Researcher: The target is a MaoC-like domain-containing protein from Rhodospirillales: MAGLSVGERFEQVVTFDEAGARAFAALVGDFNPAHHDEDFASKGRFGGLIISGTQSTGMMMAMTATYLAGKGKALGLDYSFKFRKAVRMGESVTMAWEVTHVTAKPGLGDIIDMTGTLTVHSTGEVAVTGTGKAVLLADQAAE

The starting binder is a nanobody: QVQLQESGGGLVQAGGSLRLSCAASGNFFSSSIMGWYRQAPGKEREFVAAINWGGRTEYADSVKGRFTISRDNAKNTVYLQMNSLKPEDTAVYYCASLNMGYWGQGTQVTVSS

Predicted structure:
Amino acid sequence: MAGLSVGERFEQVVTFDEAGARAFAALVGDFNPAHHDEDFASKGRFGGLIISGTQSTGMMMAMTATYLAGKGKALGLDYSFKFRKAVRMGESVTMAWEVTHVTAKPGLGDIIDMTGTLTVHSTGEVAVTGTGKAVLLADQAAE
Amino acid sequence: QVQLQESGGGLVQAGGSLRLSCAASGNFFSSSIMGWYRQAPGKEREFVAAINWGGRTEYADSVKGRFTISRDNAKNTVYLQMNSLKPEDTAVYYCASLNMGYWGQGTQVTVSS
Repeated sequence: MAGLSVGERFEQVVTFDEAGARAFAALVGDFNPAHHDEDFASKGRFGGLIISGTQSTGMMMAMTATYLAGKGKALGLDYSFKFRKAVRMGESVTMAWEVTHVTAKPGLGDIIDMTGTLTVHSTGEVAVTGTGKAVLLADQAAE
Repeated sequence: QVQLQESGGGLVQAGGSLRLSCAASGNFFSSSIMGWYRQAPGKEREFVAAINWGGRTEYADSVKGRFTISRDNAKNTVYLQMNSLKPEDTAVYYCASLNMGYWGQGTQVTVSS
């Protein structure tokens, strides 16, 4: 089973079409009018509808789960996110993670620390930053 | 790797029905928000419908009352029942995981007048 190395990166491009982003917010139960009511959102500080933070952070977390599952059995341990700027519906972004530490735990596996960003294509600005910690469990010797 | 595979597309007369299926491989389906998008020639891909893990649904206005999204978690499959089809529904239909960003290859639906 392949391990992870410090500096290893992975990324995903996402476009937040308005209809899909509104549907996502409703489906996860985020009824903040900033995600649903165009009149309300247009009069707010962002000038239009913005995506739910549950969508951006949920997708960023899912990226790590999927990437690590391709390496072996993994469990998420700790995630933290900062919302630095709102992301307007209609924007395309790059979500990216970088492995910052790998700590071997004999008998258990590797503890993986990661930092993540969500960067908006139209402005080049980082709208979300994050940290993640997961364990990549050791393989069976009979492999 | 994670894969989504659509099926059930084809040619149908206006007013007819089709049922699309999307089978998921991998261990993510039951926790995913699954959806359908479509793309007609020369147009941007547009949202059609989505369904969360608990069966709650959202639809684009253009398909409400005509299309029904459903899921079968035991079969890792999401469906789109399309009734009262119009020529304007002609498109490639894509299955997607909205919370994970995965996309299928698409299946062609052609509605003749």

Where does it sit?

Modeller: Mainly on a target helix bearing Ala19, Gly20, Ala23, Phe24, Ala26 and Leu27, with further contacts at Asp17 and Thr66. Numbering is sequential along each chain and follows no antibody scheme. All structures are predicted, and each outcome comes from comparing computed interfaces rather than from measurement.

Researcher: What about I51A in CDR2 with M100Y in CDR3?

Modeller: Ile51 only grazes target Leu27, and Met100 brushes target Gln12, Met59 and Ala62. The pair is favored by the calculation and becomes the current lead. Ala51 remains marginal, while Tyr100 rests against target Ala62. The ring may cover that small side chain better, though neither substitution is tested alone.

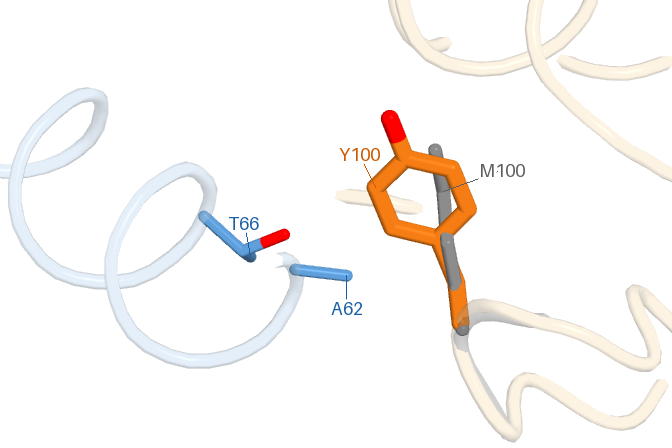
M100Y is shown near target Ala62 and Thr66, with the old side chain gray, the new one orange and target residues blue. Each close-up shows one of several predicted models, with close polar atoms joined by dashes; some don't hold up in repeat predictions, and the text doesn't count them.

Researcher: How does W53H with N99G compare?

Modeller: In CDR2, Trp53 skims target Val28; in CDR3, Asn99 lies against target Phe24. The calculation strongly disfavors this variant. No reliable pose emerges, so contacts cannot explain it, although glycine might make CDR3 too flexible.

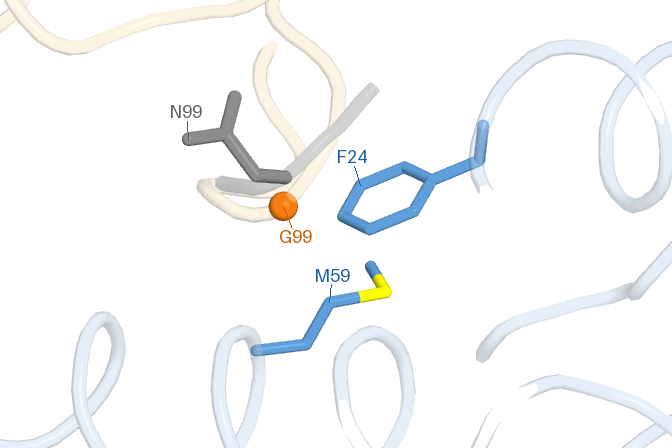
N99G is overlaid on the lead's pose beside target Phe24 and Met59.

Researcher: And I33R, in CDR1?

Modeller: Ile33 nestles against target Phe24 and Leu27. Arginine is heavily disfavored, leaving the current lead unchanged. The binder can no longer be placed with confidence, probably because a long, charged side chain suits this hydrophobic patch poorly.

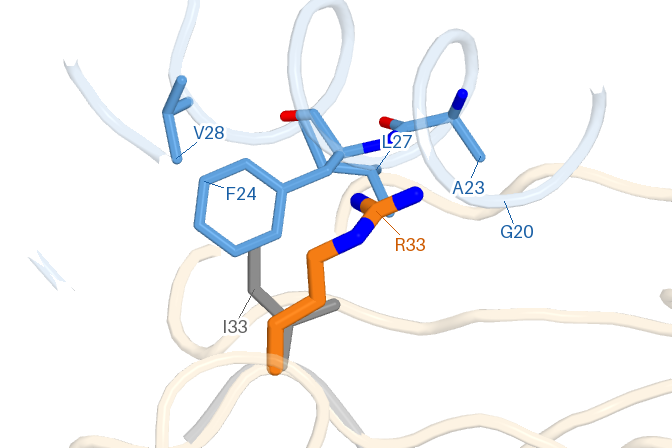
I33R is overlaid on the lead's pose near target Ala23, Phe24 and Leu27.

Researcher: What do A51Y and R56L do in CDR2?

Modeller: Ala51 hardly reaches target Leu27, while Arg56 hydrogen-bonds to the backbone of target Ala26. Together they are sharply disfavored. The pose is uncertain; leucine's side chain cannot make that bond, but the added bulk of tyrosine could also matter.

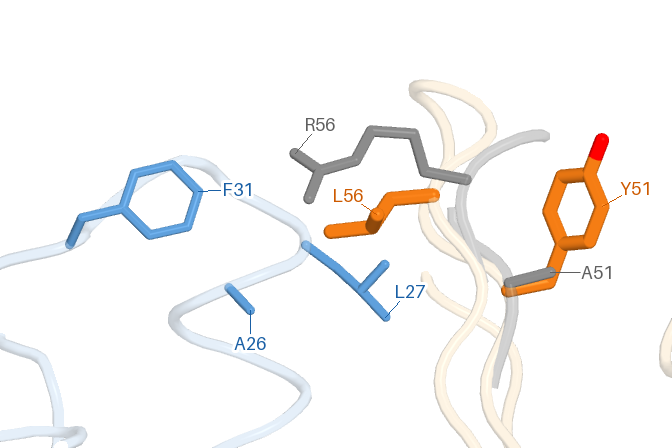
R56L and A51Y are overlaid on the lead's pose near target Ala26, Leu27 and Phe31.

Researcher: What about I33Y with E58Y?

Modeller: Ile33 contacts target Phe24 and Leu27, and CDR2's Glu58 lies across target Ala23, Ala26 and Leu27. This variant is disfavored by a wide margin and has no dependable pose. Either ring might crowd the helix.

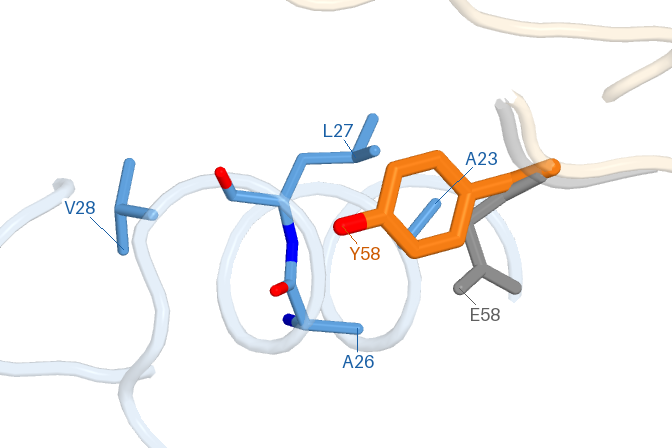
E58Y is superimposed on the lead's pose beside target Ala23, Ala26 and Leu27.

Researcher: How does A50M fare?

Modeller: Ala50, in CDR2, lightly touches target Leu27. The calculation strongly disfavors methionine. There is no trustworthy pose to inspect, but a light contact need not mean there is room for a longer side chain.

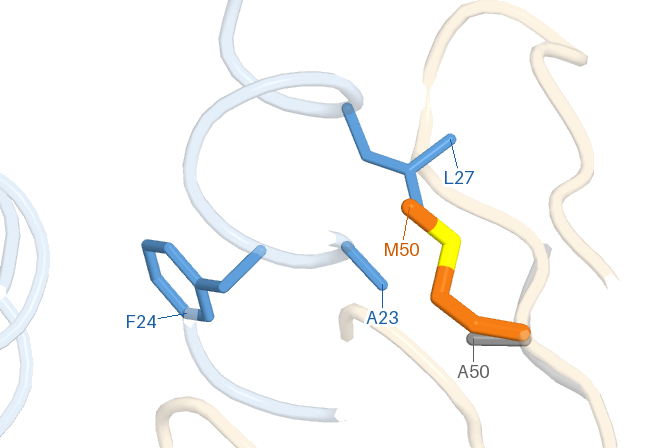
A50M is overlaid on the lead's pose near target Ala23, Phe24 and Leu27.

Researcher: And A50E combined with L98F?

Modeller: Ala50 sits at the edge of target Leu27, and CDR3's Leu98 leans on target Phe24. The combination is heavily disfavored, and its placement is unresolved. Both substitutions add bulk beside hydrophobic residues, and glutamate may also bury a charge.

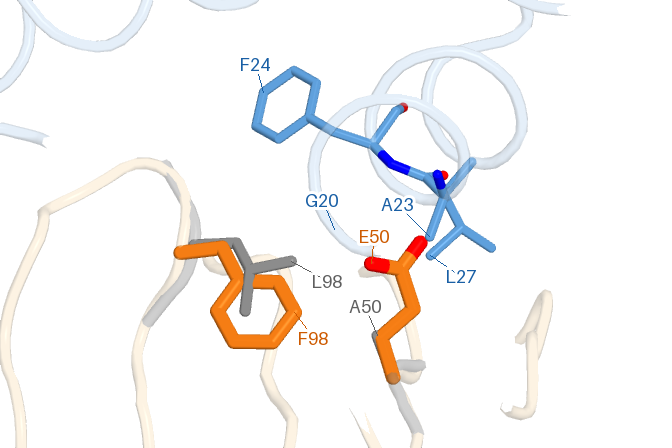
L98F and A50E are superimposed on the lead's pose near target Phe24 and Leu27.

Researcher: What happens with R56K and T57M?

Modeller: Arg56 bonds to the backbone of target Ala26, while its neighbor Thr57 just brushes target Leu27. The calculation disfavors the pair by a large margin and finds no convincing pose. Lysine keeps the charge but may lack arginine's reach and bonding geometry; methionine could equally be responsible.

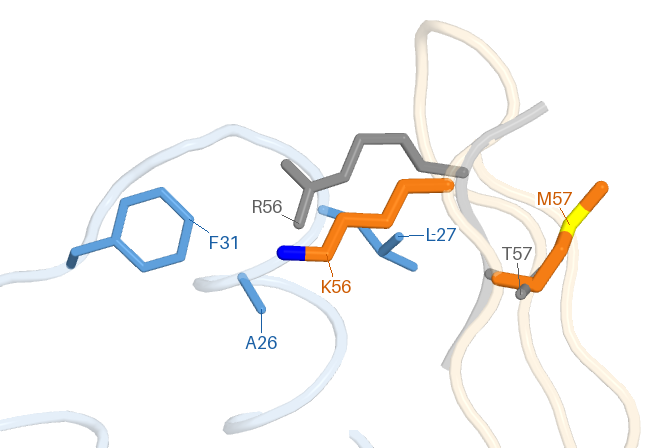
R56K and T57M are overlaid on the lead's pose beside target Ala26, Leu27 and Phe31.

Researcher: How about R56S with E58Q?

Modeller: Arg56 supplies that same hydrogen bond, and Glu58 covers target Ala23, Ala26 and Leu27. This variant is also strongly disfavored, with no reliable pose. Serine is probably too short to reach the target backbone, though removing glutamate's charge may contribute.

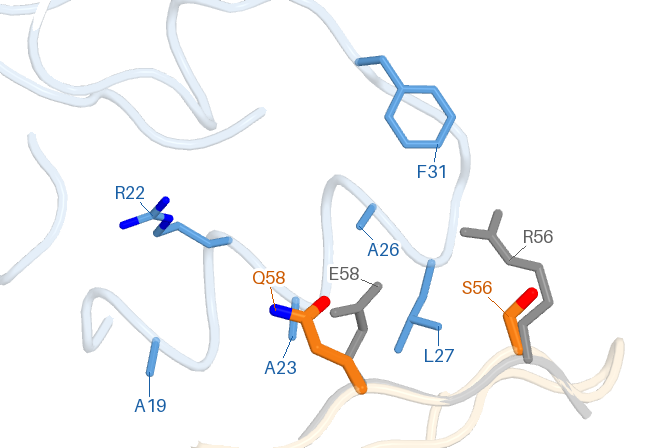
E58Q and R56S are superimposed on the lead's pose near target Ala23, Ala26 and Leu27.

Researcher: What about S31L with E58A?

Modeller: Ser31, in CDR1, has no consistent target contact, whereas Glu58 spans those three helix residues. The pair is sharply disfavored, so the current lead stands. Leu31 finds no steady partner either. Ala58 keeps target Ala23 and Leu27 but loses Ala26, and binder Arg56 loses its hydrogen bond. Glutamate may help position the arginine, although its effect is not isolated here.

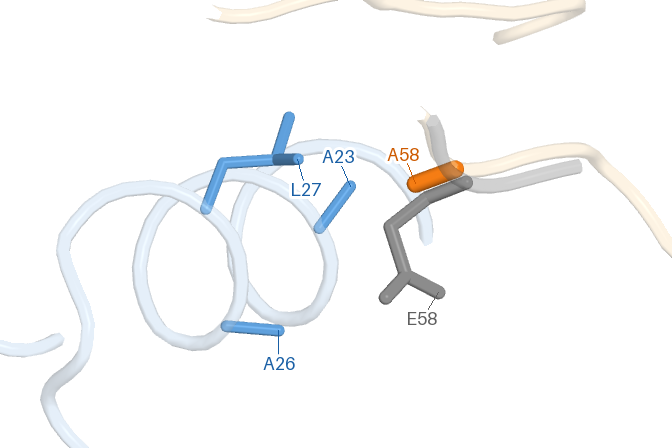
E58A is shown with target Ala23, Ala26 and Leu27.

Researcher: What does Y100L do?

Modeller: Tyr100 rests on target Ala62. Leucine is strongly disfavored by the calculation, so tyrosine stays. Leu100 gives up that packing and makes a hydrogen bond from its backbone to target Gln12. Elsewhere, binder Arg56 gains contact with target Leu27, and binder Tyr102 loses its bond to target Thr66. The missing ring contact is a plausible cause, and the new contacts apparently do not compensate.

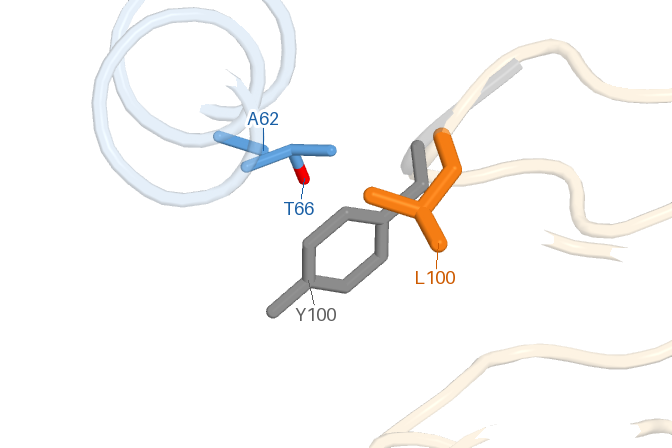
Y100L is shown beside target Ala62 and Thr66.

Researcher: And N99S?

Modeller: Asn99 lies against target Phe24. The calculation favors serine, which joins the current lead. Ser99 makes only glancing contacts with target Phe24, Gly58, Met59 and Ala62, so the contacts do not clearly explain the gain. A smaller polar residue may let the loop settle more comfortably.

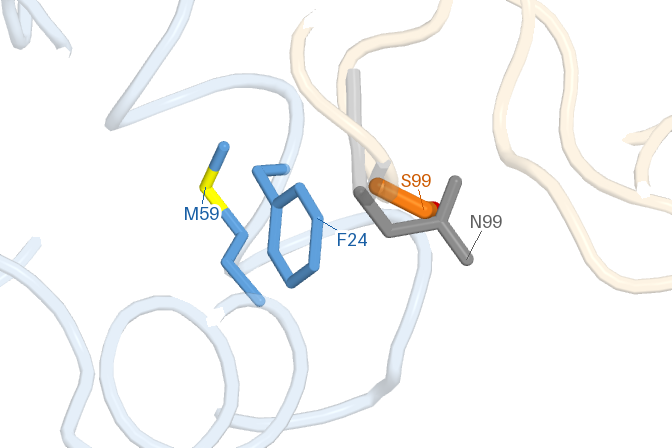
N99S is shown near target Phe24 and Met59.

Researcher: How does N52V compare?

Modeller: In CDR2, Asn52 both presses against target Leu27 and hydrogen-bonds to its backbone. Valine is heavily disfavored and yields no dependable pose. Its branched, nonpolar side chain cannot replace the amide's hydrogen bond, which is the likely problem.

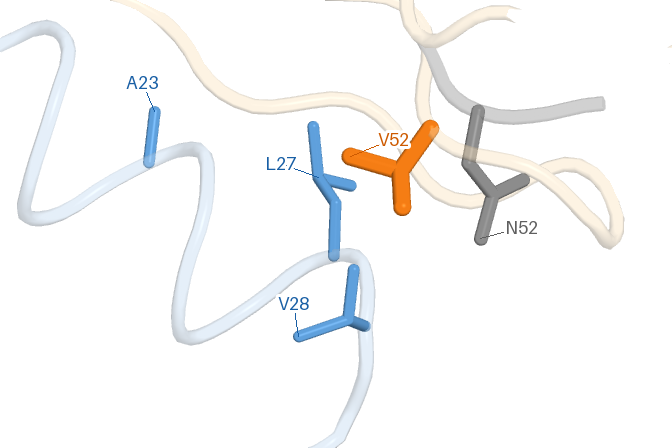
N52V is overlaid on the lead's pose beside target Ala23, Leu27 and Val28.

Researcher: What about Y102L, in CDR3?

Modeller: Tyr102 hydrogen-bonds to target Thr66. This substitution is favored and is carried into the current lead. Leu102 has no lasting target contact, but the backbone of binder Tyr100 gains a hydrogen bond to target Gln12. Releasing the tyrosine's bond may allow a better loop arrangement.

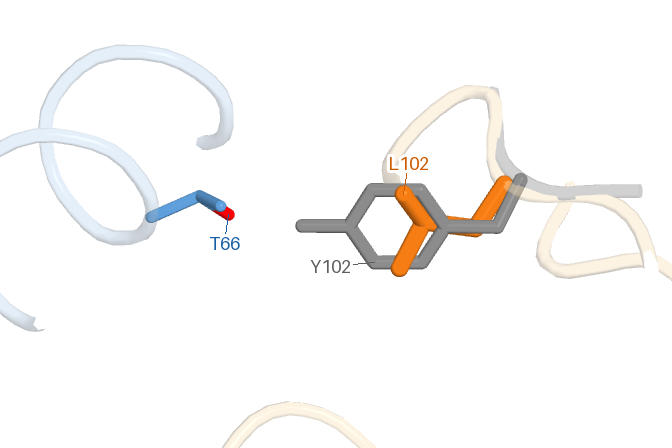
Y102L is shown with target Thr66.

Researcher: And G101L?

Modeller: Gly101, in the same loop, hydrogen-bonds through its backbone to target Gln12. The calculation strongly disfavors leucine, so glycine is kept. The pose becomes uncertain, perhaps because the loop needs glycine's backbone freedom or has no space for a side chain.

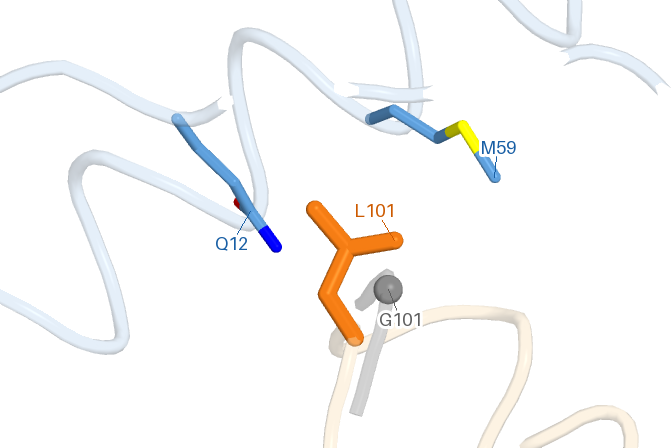
G101L is overlaid on the lead's pose near target Gln12 and Met59.

Researcher: Which design is best overall?

Modeller: The one carrying I51A, N99S, M100Y and Y102L. It is strongly favored over the start, and its interface is predicted with confidence. Its sequence is: QVQLQESGGGLVQAGGSLRLSCAASGNFFSSSIMGWYRQAPGKEREFVAAANWGGRTEYADSVKGRFTISRDNAKNTVYLQMNSLKPEDTAVYYCASLSYGLWGQGTQVTVSS

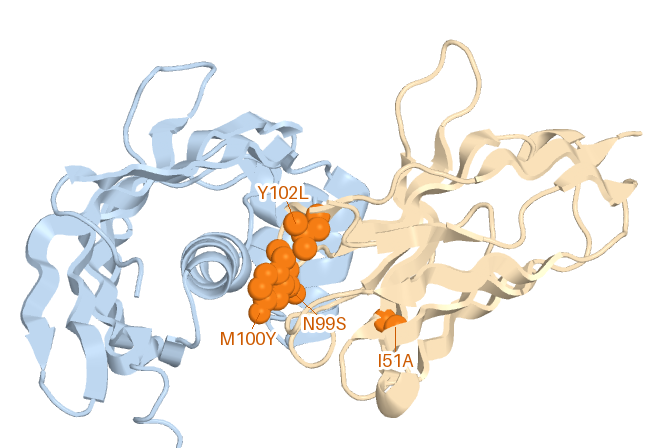
The final complex shows the target in pale blue and the binder in pale orange, with side chains that differ from the start as orange spheres.

Researcher: What does this target want from a binder?

Modeller: The predictions favor close, mostly nonpolar packing along the target helix. Binder Ile33 meets target Phe24 and Leu27, binder Leu98 meets Phe24, and binder Glu58 covers target Ala23, Ala26 and Leu27. Beside them, binder Asn52 and Arg56 provide hydrogen bonds to the target backbone. In the framework, Tyr37 bonds to target Asp17 and Phe47 covers target Ala19, Gly20 and Ala23, though neither is varied.

In CDR3, the predictions favor a small serine at 99, a tyrosine ring at 100 over target Ala62, and glycine at 101, with the loop's backbone bonding to target Gln12. The bond to target Thr66 appears dispensable.

They argue against arginine at binder position 33, extra bulk at 50, valine at 52, and leucine at 100 or 101. Keeping binder Arg56, Glu58 and Leu98 also looks prudent, although that evidence comes only from paired substitutions.